Minibinder mutants against 3-oxoacyl-[acyl-carrier-protein] reductase

Target, a bacterial 3-oxoacyl-[acyl-carrier-protein] reductase: MQNAGNIIHTRFDTATSELLDNQYNIHFKGPYLLTVALLPLICDGGRILNITSAATRFYLPDHGPYSAMKGATEVISLYMAKELGERRITVNAVAPGAIASDFGGGLVRDNSEVNKSLAEITPLGRVGQPDDIGAAVAALLSDNMHWVNGQRIEVTGGQSL

Starting binder: MPSIIIVKSGKKYPFGFVDENGKIKILEFDLETNEVIIDDDDPEVLDVVNILFGDSKKNFELEVDDDGKIPVPPISEDELLKSIAKLLARIF

A model of the two together, with the target as the first chain:
């Protein structure tokens, strides 16, 4: 039930070798090898969406190793898009912002001061909901999005612009 | 965010995620056969199948055959995309 294995919070100078290995395995090596394992299931003209994070663009306290690995996944997605282009397979990263969910122990959902402060820095005036991300993913998988390739697409309501 | 990869491949939707131990998990939904195809009977993968198809179909019983296929109720592409969106909403 706990999402302890998704993010391990740390300052940069207190991160341990074990913490760095964990974040690397879950957020970079895992997604890399997962894409390779999915390739036999993908026909020409397919679409790949990697879920990353808006935290690759701005500072979030205690999120350094997590954000670094999500950033590495965003970078390798460009190489995948280039190398799969001859098969007309697209590769894009979807980068969610703050969401009122169980993620992060439910802080954004449950703490009204955190929620309000995030809403105030979001041009669309609220934190995201899980359905906001799901709807964007559904749209990006549609046939109409076939020319969107190699992009990092924030789904954040404009958070931290 | 969990490490999730979502794919559209013609009439098939491969889906994968990385669990908290770094192990990769894969399933594939086939719109033409109305089947989910899995590599093994992993409980986390089976839970995802139940989330996608269990809540809206009371008569759905998850049963994996010898080929790793799970028959599911017929569904349109639009309904599948909504189910994927709801799955993502529950994972977040």
């Amino acid at each position: 039930m706990q999402n302890a294995g998704n993010i391990i919070h740390t300052r940069f100078d207190t991160a341990t070798s074990e913490l760095l290995d964990n974040q690397y395995n879950i957020h970079f090596k895992g997604p890399y090898l997962l894409t390779v394992a999915l390739l036999p299931l993908i026909c020409d003209g397919g679409r790949i969406l990697n879920i990353t994070s808006a935290a690759t663009r701005f500072y979030l306290p205690d999120h350094g190793p997590y954000s670094a690995m999500k950033g590495a996944t965003e970078v390798i997605s460009l190489y995948m898009a280039k190398e799969l282009g001859e098969r007309r397979i697209t590769v894009n990263a979807v980068a969610p912002g703050a969401i009122a969910s169980d993620f992060g122990g439910g802080l954004v959902r449950d703490n009204s001061e955190v929620n309000k402060s995030l809403a105030e820095i979001t041009p669309l005036g609220r934190v995201g909901q899980p359905d906001d991300i799901g709807a964007a993913v559904a749209a990006l998988l549609s046939d109409n999005m076939h020319w969107v390739n190699g992009q990092r697409i924030e789904v954040t309501g404009g958070q931290s612009l | 965010m969990p490490s999730i990869i979502i794919v559209k491949s013609g009439k098939k939707y491969p889906f994968g995620f990385v669990d908290e131990n770094g192990k990769i998990k894969i399933l594939e939904f086939d719109l033409e056969t109305n089947e989910v195809i899995i590599d093994d009977d992993d409980p986390e993968v089976l839970d995802v199948v139940n989330i996608l198809f269990g809540d809206s179909k009371k008569n759905f019983e998850l049963e994996v055959d010898d080929d790793g296929k799970i028959p599911v109720p017929p569904i349109s592409e639009d309904e599948l995309l909504k189910s994927i969106a709801k799955l993502l909403a529950r994972i977040f």

All structures and binding effects were computed with a model rather than measured.

1. The first mutant combined p.Ser3Ala and p.Leu88Met. Binder Ser3, in strand 1, hydrogen-bonded to the target's His27 and Ile26 backbone and touched Pro31; Leu88, in helix 2, grazed target Val137. Predicted affinity was maintained, and the starting binder remained the working design. Ala3 kept only the Pro31 contact, while Met88 reached target Ile51. Either the serine's hydrogen bonds mattered little or the methionine compensated.

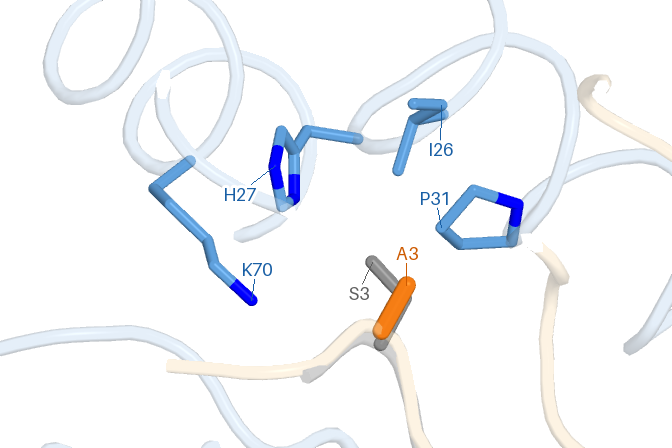
Binder p.Ser3Ala with target Ile26, His27, Pro31 and Lys70; close-ups show the old side chain gray, the new one orange and target residues blue. These views use one predicted model apiece and draw its polar contacts as dashes; the description keeps to bonds found in a majority of the models.

2. The mutation p.Asp19Glu lengthened a strand 2 residue that brushed target Ile26. The model estimated that it diminished binding, and it was dropped. Glu19 kept the same charge and the same marginal contact, leaving the decline unexplained.

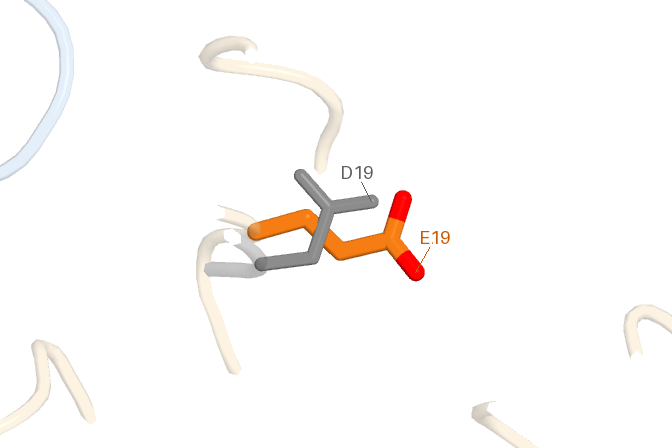
Binder p.Asp19Glu, with no target residue near enough to draw.

3. In p.Pro14Met, the residue replaced was a strand 2 proline resting against target Leu41. This yielded a tighter predicted binder, which became the working design. Met14 still met Leu41, although binder Ser9 lost its hydrogen bond to that residue's backbone. A long, flexible, nonpolar side chain may have fitted this hydrophobic surface better, and replacing proline also restored a backbone NH to the strand.

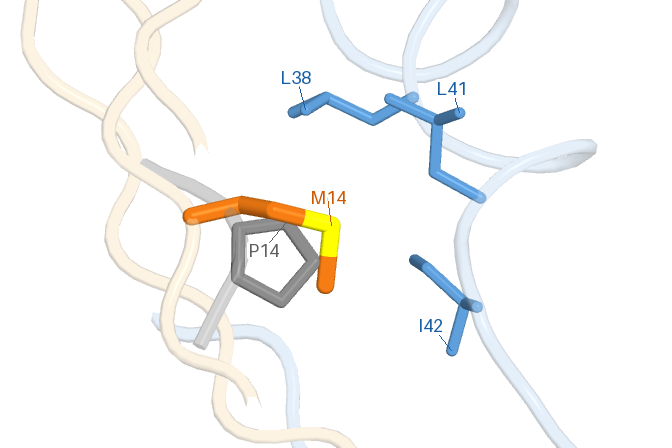
Binder p.Pro14Met with target Leu38, Leu41 and Ile42.

4. Also in strand 2, p.Gly16Pro replaced a glycine that skimmed target Leu34. Versus the working design, the mutant was predicted to be a far weaker binder and was discarded. Pro16 pressed against target Leu34 and Leu38, but binder Ile5 lost target Thr35 and Leu38, and binder Val7 lost target Ile48. The rigid ring probably distorted the sheet and displaced strand 1.

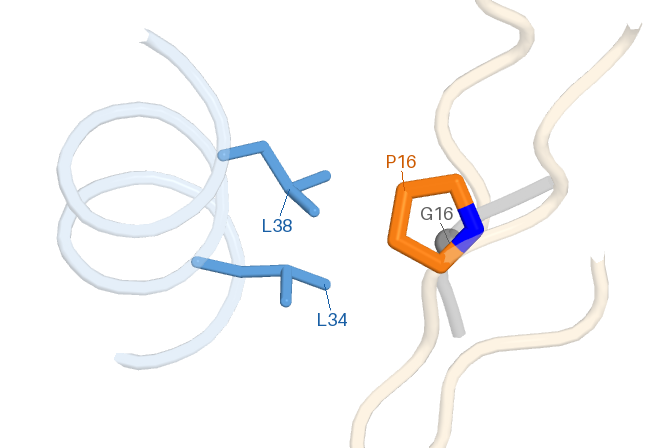
Binder p.Gly16Pro with target Leu34 and Leu38.

5. This mutant paired p.Ser3Lys with p.Phe92Arg. Ser3 hydrogen-bonded to target Ile26 and His27; the C-terminal Phe92 lay against target Ile51 and Pro96, with a backbone hydrogen bond to Ser101. For predicted binding, the pair was detrimental and was not kept. Lys3 touched the same target residues without the hydrogen bonds, and Arg92 made no lasting contact. A charge probably suited Phe92's nonpolar site poorly, though the two effects could not be separated.

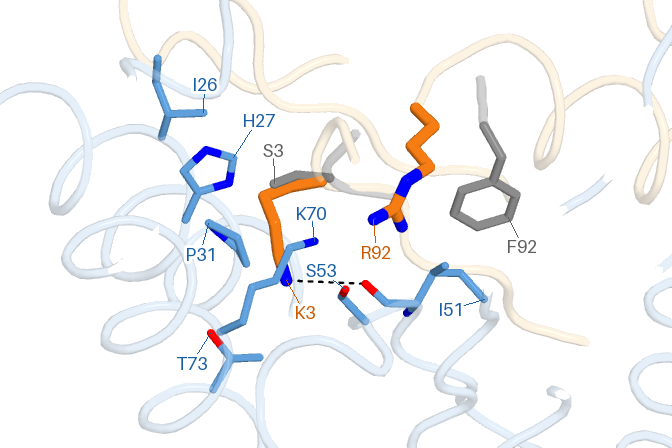
Binder p.Ser3Lys and p.Phe92Arg with target Ile26, His27, Pro31, Ile51 and Lys70, among others.

6. Early in strand 1, p.Pro2Glu replaced a proline whose backbone hydrogen-bonded to target Lys70. Computed affinity held level, so the working design stood. Glu2 lay against target Asn6 and Ile26 instead, apparently an even trade.

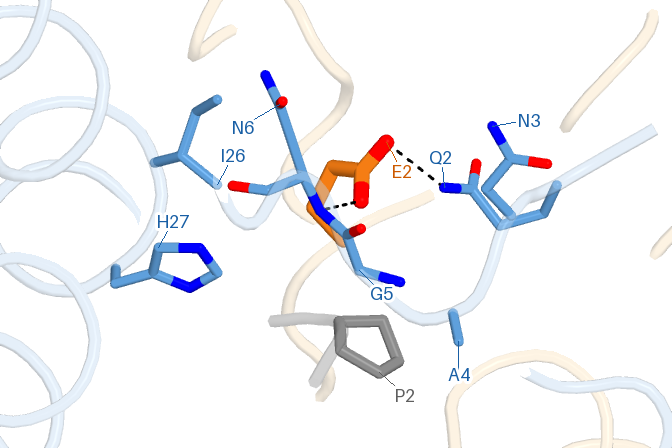
Binder p.Pro2Glu with target residues including Gly5, Asn6, Ile26 and His27.

7. The mutations p.Phe17Ile and p.Ala89Tyr came together. Phe17, in strand 2, grazed target Leu34, and Ala89, in helix 2, sat against target Pro130. The model estimated that they reduced binding, and both were dropped. The new residues kept those contacts, while binder Ile24 shifted from target Gly30 to Leu33. Tyrosine may have been too bulky, or Phe17 may have supported the binder's fold; the contacts did not settle it.

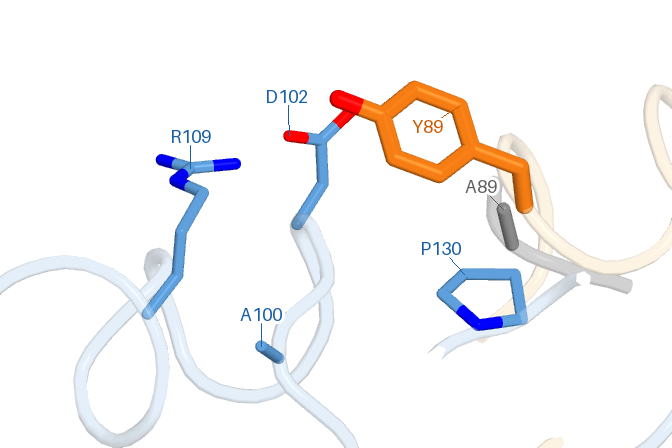
Binder p.Ala89Tyr with target Ala100, Asp102, Arg109 and Pro130.

8. In strand 1, p.Ile4Leu altered a residue that touched target Ile51 and paired with its backbone. It yielded a predicted binder equivalent to the working design and was not adopted. Leu4 preserved both interactions, as might be expected of a similar hydrophobic residue. Elsewhere, binder Ile5 exchanged target Thr35 for Asn50, and binder Ala85 and Leu88 reached target Asp131 and Ile133, respectively.

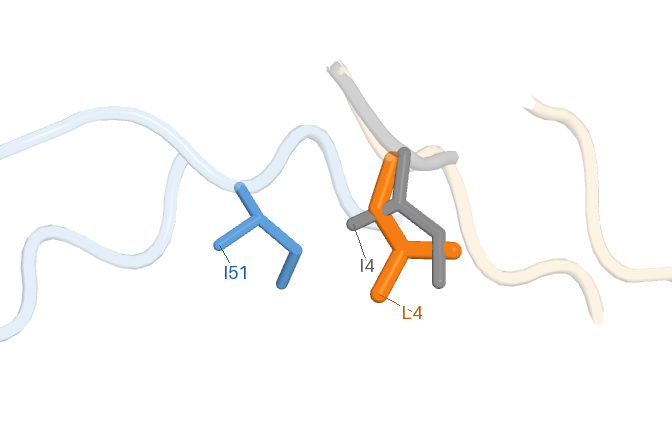
Binder p.Ile4Leu with target Ile51.

9. The mutation p.Arg90Lys changed a helix 2 residue with no persistent target contact. The mutant was predicted to be about as good a binder as the working design, which stayed. Lys90 formed a salt bridge with target Asp102, but such an ion pair may add little when it must compete with water.

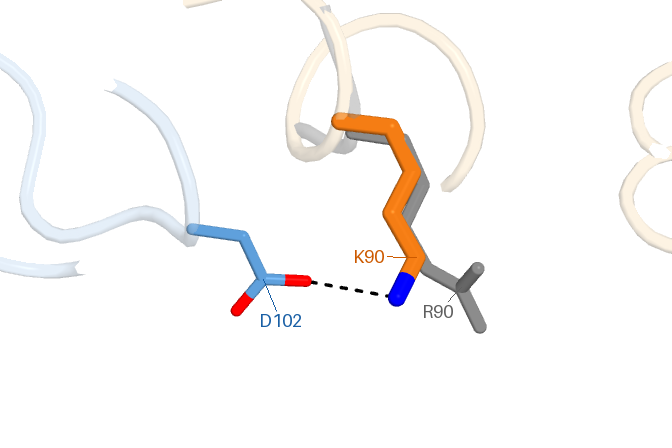
Binder p.Arg90Lys with target Asp102.

10. Here p.Pro2Glu was combined with p.Phe92Val. Pro2's backbone bonded to target Lys70, while Phe92 contacted target Ile51, Pro96 and Ser101. For predicted binding, the pair was beneficial, and both entered the working design. Glu2 touched target Ile26 and hydrogen-bonded to Asn6; Val92 kept Pro96 and the Ser101 backbone bond but left Ile51. Binder Glu20, Ala85 and Leu88 gained target Gly5, Asp131 and Ile133, respectively, while binder Ser3 lost its His27 bond and Ile5 lost Thr35. Since p.Pro2Glu alone had been neutral, the smaller, still nonpolar valine probably contributed, by itself or together with Glu2.

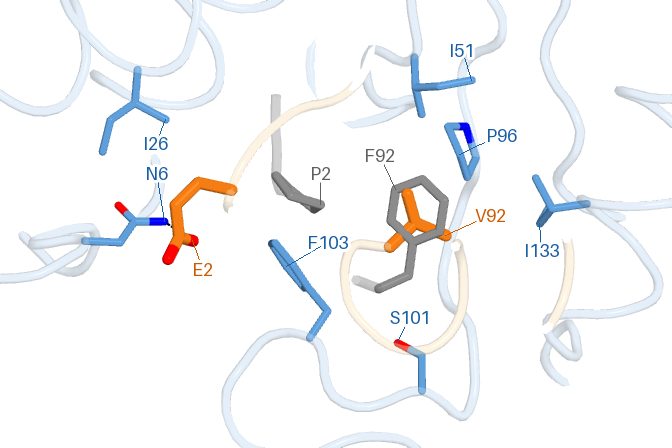
Binder p.Phe92Val and p.Pro2Glu with target residues including Asn6, Ile26, Ile51, Pro96 and Ser101.

11. Helix 2 received p.Leu81Tyr and p.Ala85Gly, at residues that rested on target Ala138 and Asp131, respectively. Predicted affinity was essentially unchanged, and neither was retained. Tyr81 added target Val137, whereas Gly85 only skimmed Pro130 and Gly134. Binder Ile5, Leu88 and Ala89 gained contacts, but Ala89 and Val92 lost their backbone bonds to target Asp102 and Ser101. Gains and losses may have cancelled.

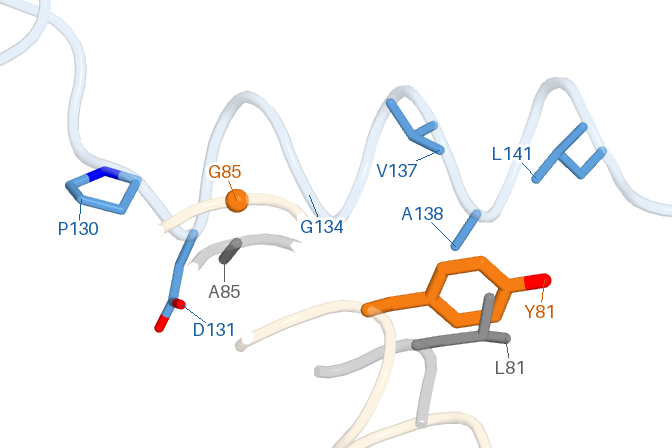
Binder p.Leu81Tyr and p.Ala85Gly with target Pro130, Asp131, Gly134, Val137, Ala138 and Leu141.

12. The mutations p.Glu35Ile, in strand 4, and p.Ser76Thr, in a loop, affected residues that did not engage the target. The model estimated no real change in binding, so the working design stood. The replacements also stayed off the interface, which probably explained the tolerance.

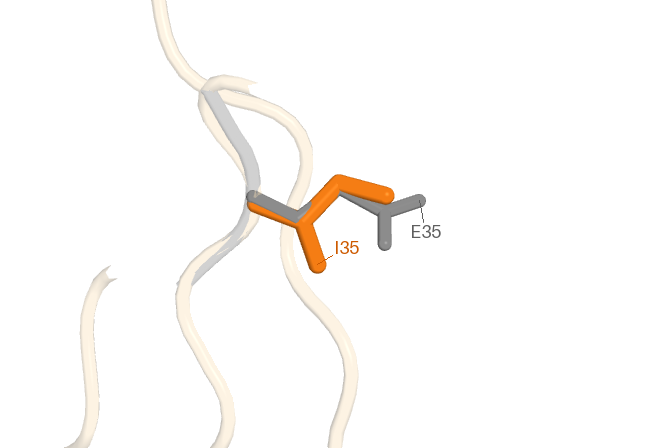
Binder p.Glu35Ile, with no target residue within drawing range.

13. This mutant carried p.Phe17Asp and p.Ala89Leu. Phe17 brushed target Leu34; Ala89 touched target Pro130 and shared a backbone hydrogen bond with Asp102. The pair yielded a much looser predicted binder and was discarded. Asp17 still grazed Leu34, while Leu89 met Ser101 and Pro130 but lost the backbone bond. Also gone were binder Arg90's salt bridge to Asp102, Ser3's bond to target Ile26 and Glu20's contact with Gly5. As in mutant 7, losing the aromatic ring, enlarging Ala89, or both could have been responsible.

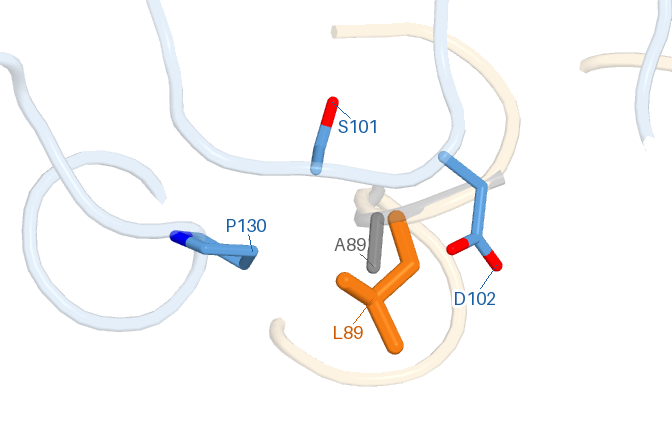
Binder p.Ala89Leu with target Ser101, Asp102 and Pro130.

14. The charge reversals p.Glu20Lys and p.Glu28Arg changed a loop residue touching target Gly5 and a strand 3 residue touching target Leu41. Versus the working design, the mutant was predicted to bind equally well and was not adopted. Lys20 made a backbone hydrogen bond to target Asn22, and Arg28 kept Leu41. Neither position had a charged partner, which may explain the indifference.

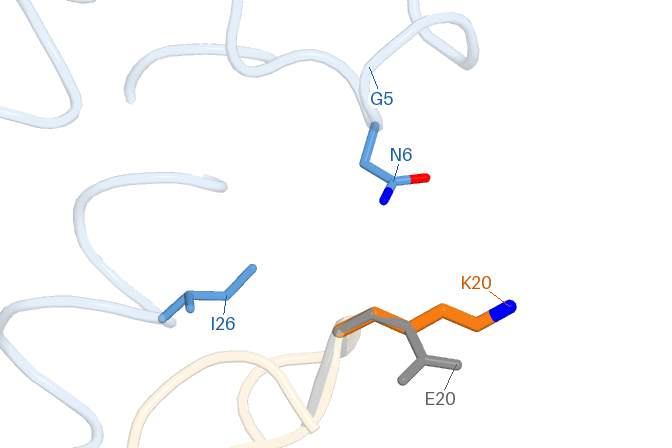
Binder p.Glu20Lys with target Gly5, Asn6 and Ile26.

15. In strand 5, p.Ile70Val trimmed a binder residue that made no sustained target contact. For predicted binding it was neutral, and the working design stayed. Val70 likewise lay away from the target, and the fold presumably tolerated the smaller side chain.

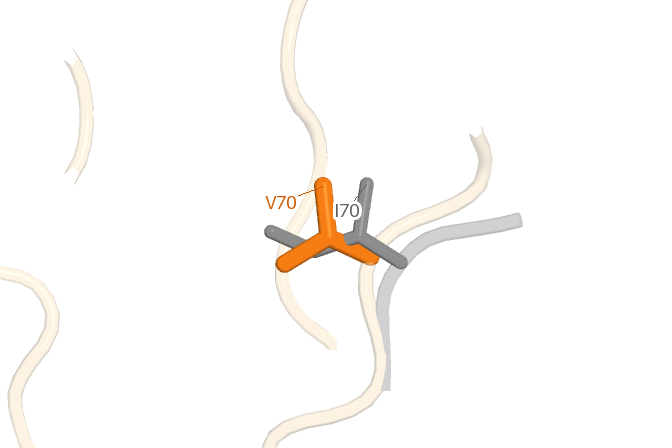
Binder p.Ile70Val, with no target residue close enough to show.

The best design carried p.Pro2Glu, p.Pro14Met and p.Phe92Val. It had a confidently modelled interface and was predicted to bind better than the starting binder.

Final binder: MESIIIVKSGKKYMFGFVDENGKIKILEFDLETNEVIIDDDDPEVLDVVNILFGDSKKNFELEVDDDGKIPVPPISEDELLKSIAKLLARIV

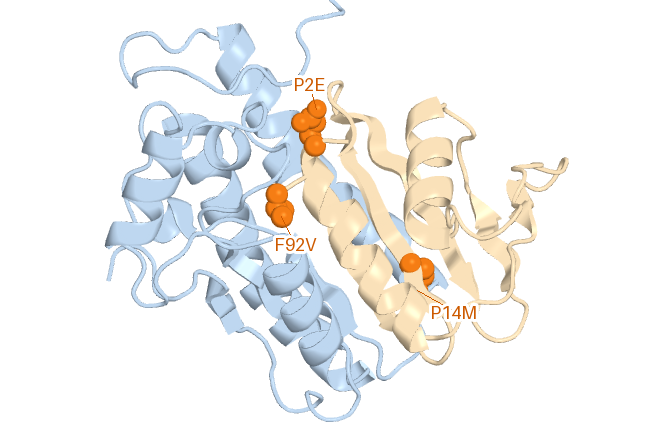
The final complex, with the target pale blue, the binder pale orange and side chains that differ from the start as orange spheres.

The predictions favored a binder that paired with the target's sheet and covered the neighboring hydrophobic surface. Binder Ile4, Ile6 and Lys8 made backbone bonds to target Ile51, Leu49 and Arg47, with isoleucine or leucine acceptable at position 4. Nonpolar binder Ile5, Val7, Met14, Val18, Ile24 and Ile26 covered the target surface around Pro31, Leu34, Leu38, Leu41 and Ile42; of these positions only 14 was varied, where methionine was preferred to proline. Binder Leu81, Ala85, Leu88 and Ala89 lined the target helix from Pro130 to Ala138. A compact nonpolar residue at binder position 92, beside target Pro96, was favored in combination with Glu2.

The predictions argued against proline at binder position 16 and glutamate at 19. They also disfavored Lys3 with Arg92, and replacing Phe17 while enlarging Ala89, although those mutations were tested only in pairs. Reversing the charges at positions 20 and 28, or mutating positions away from the target, brought no predicted gain.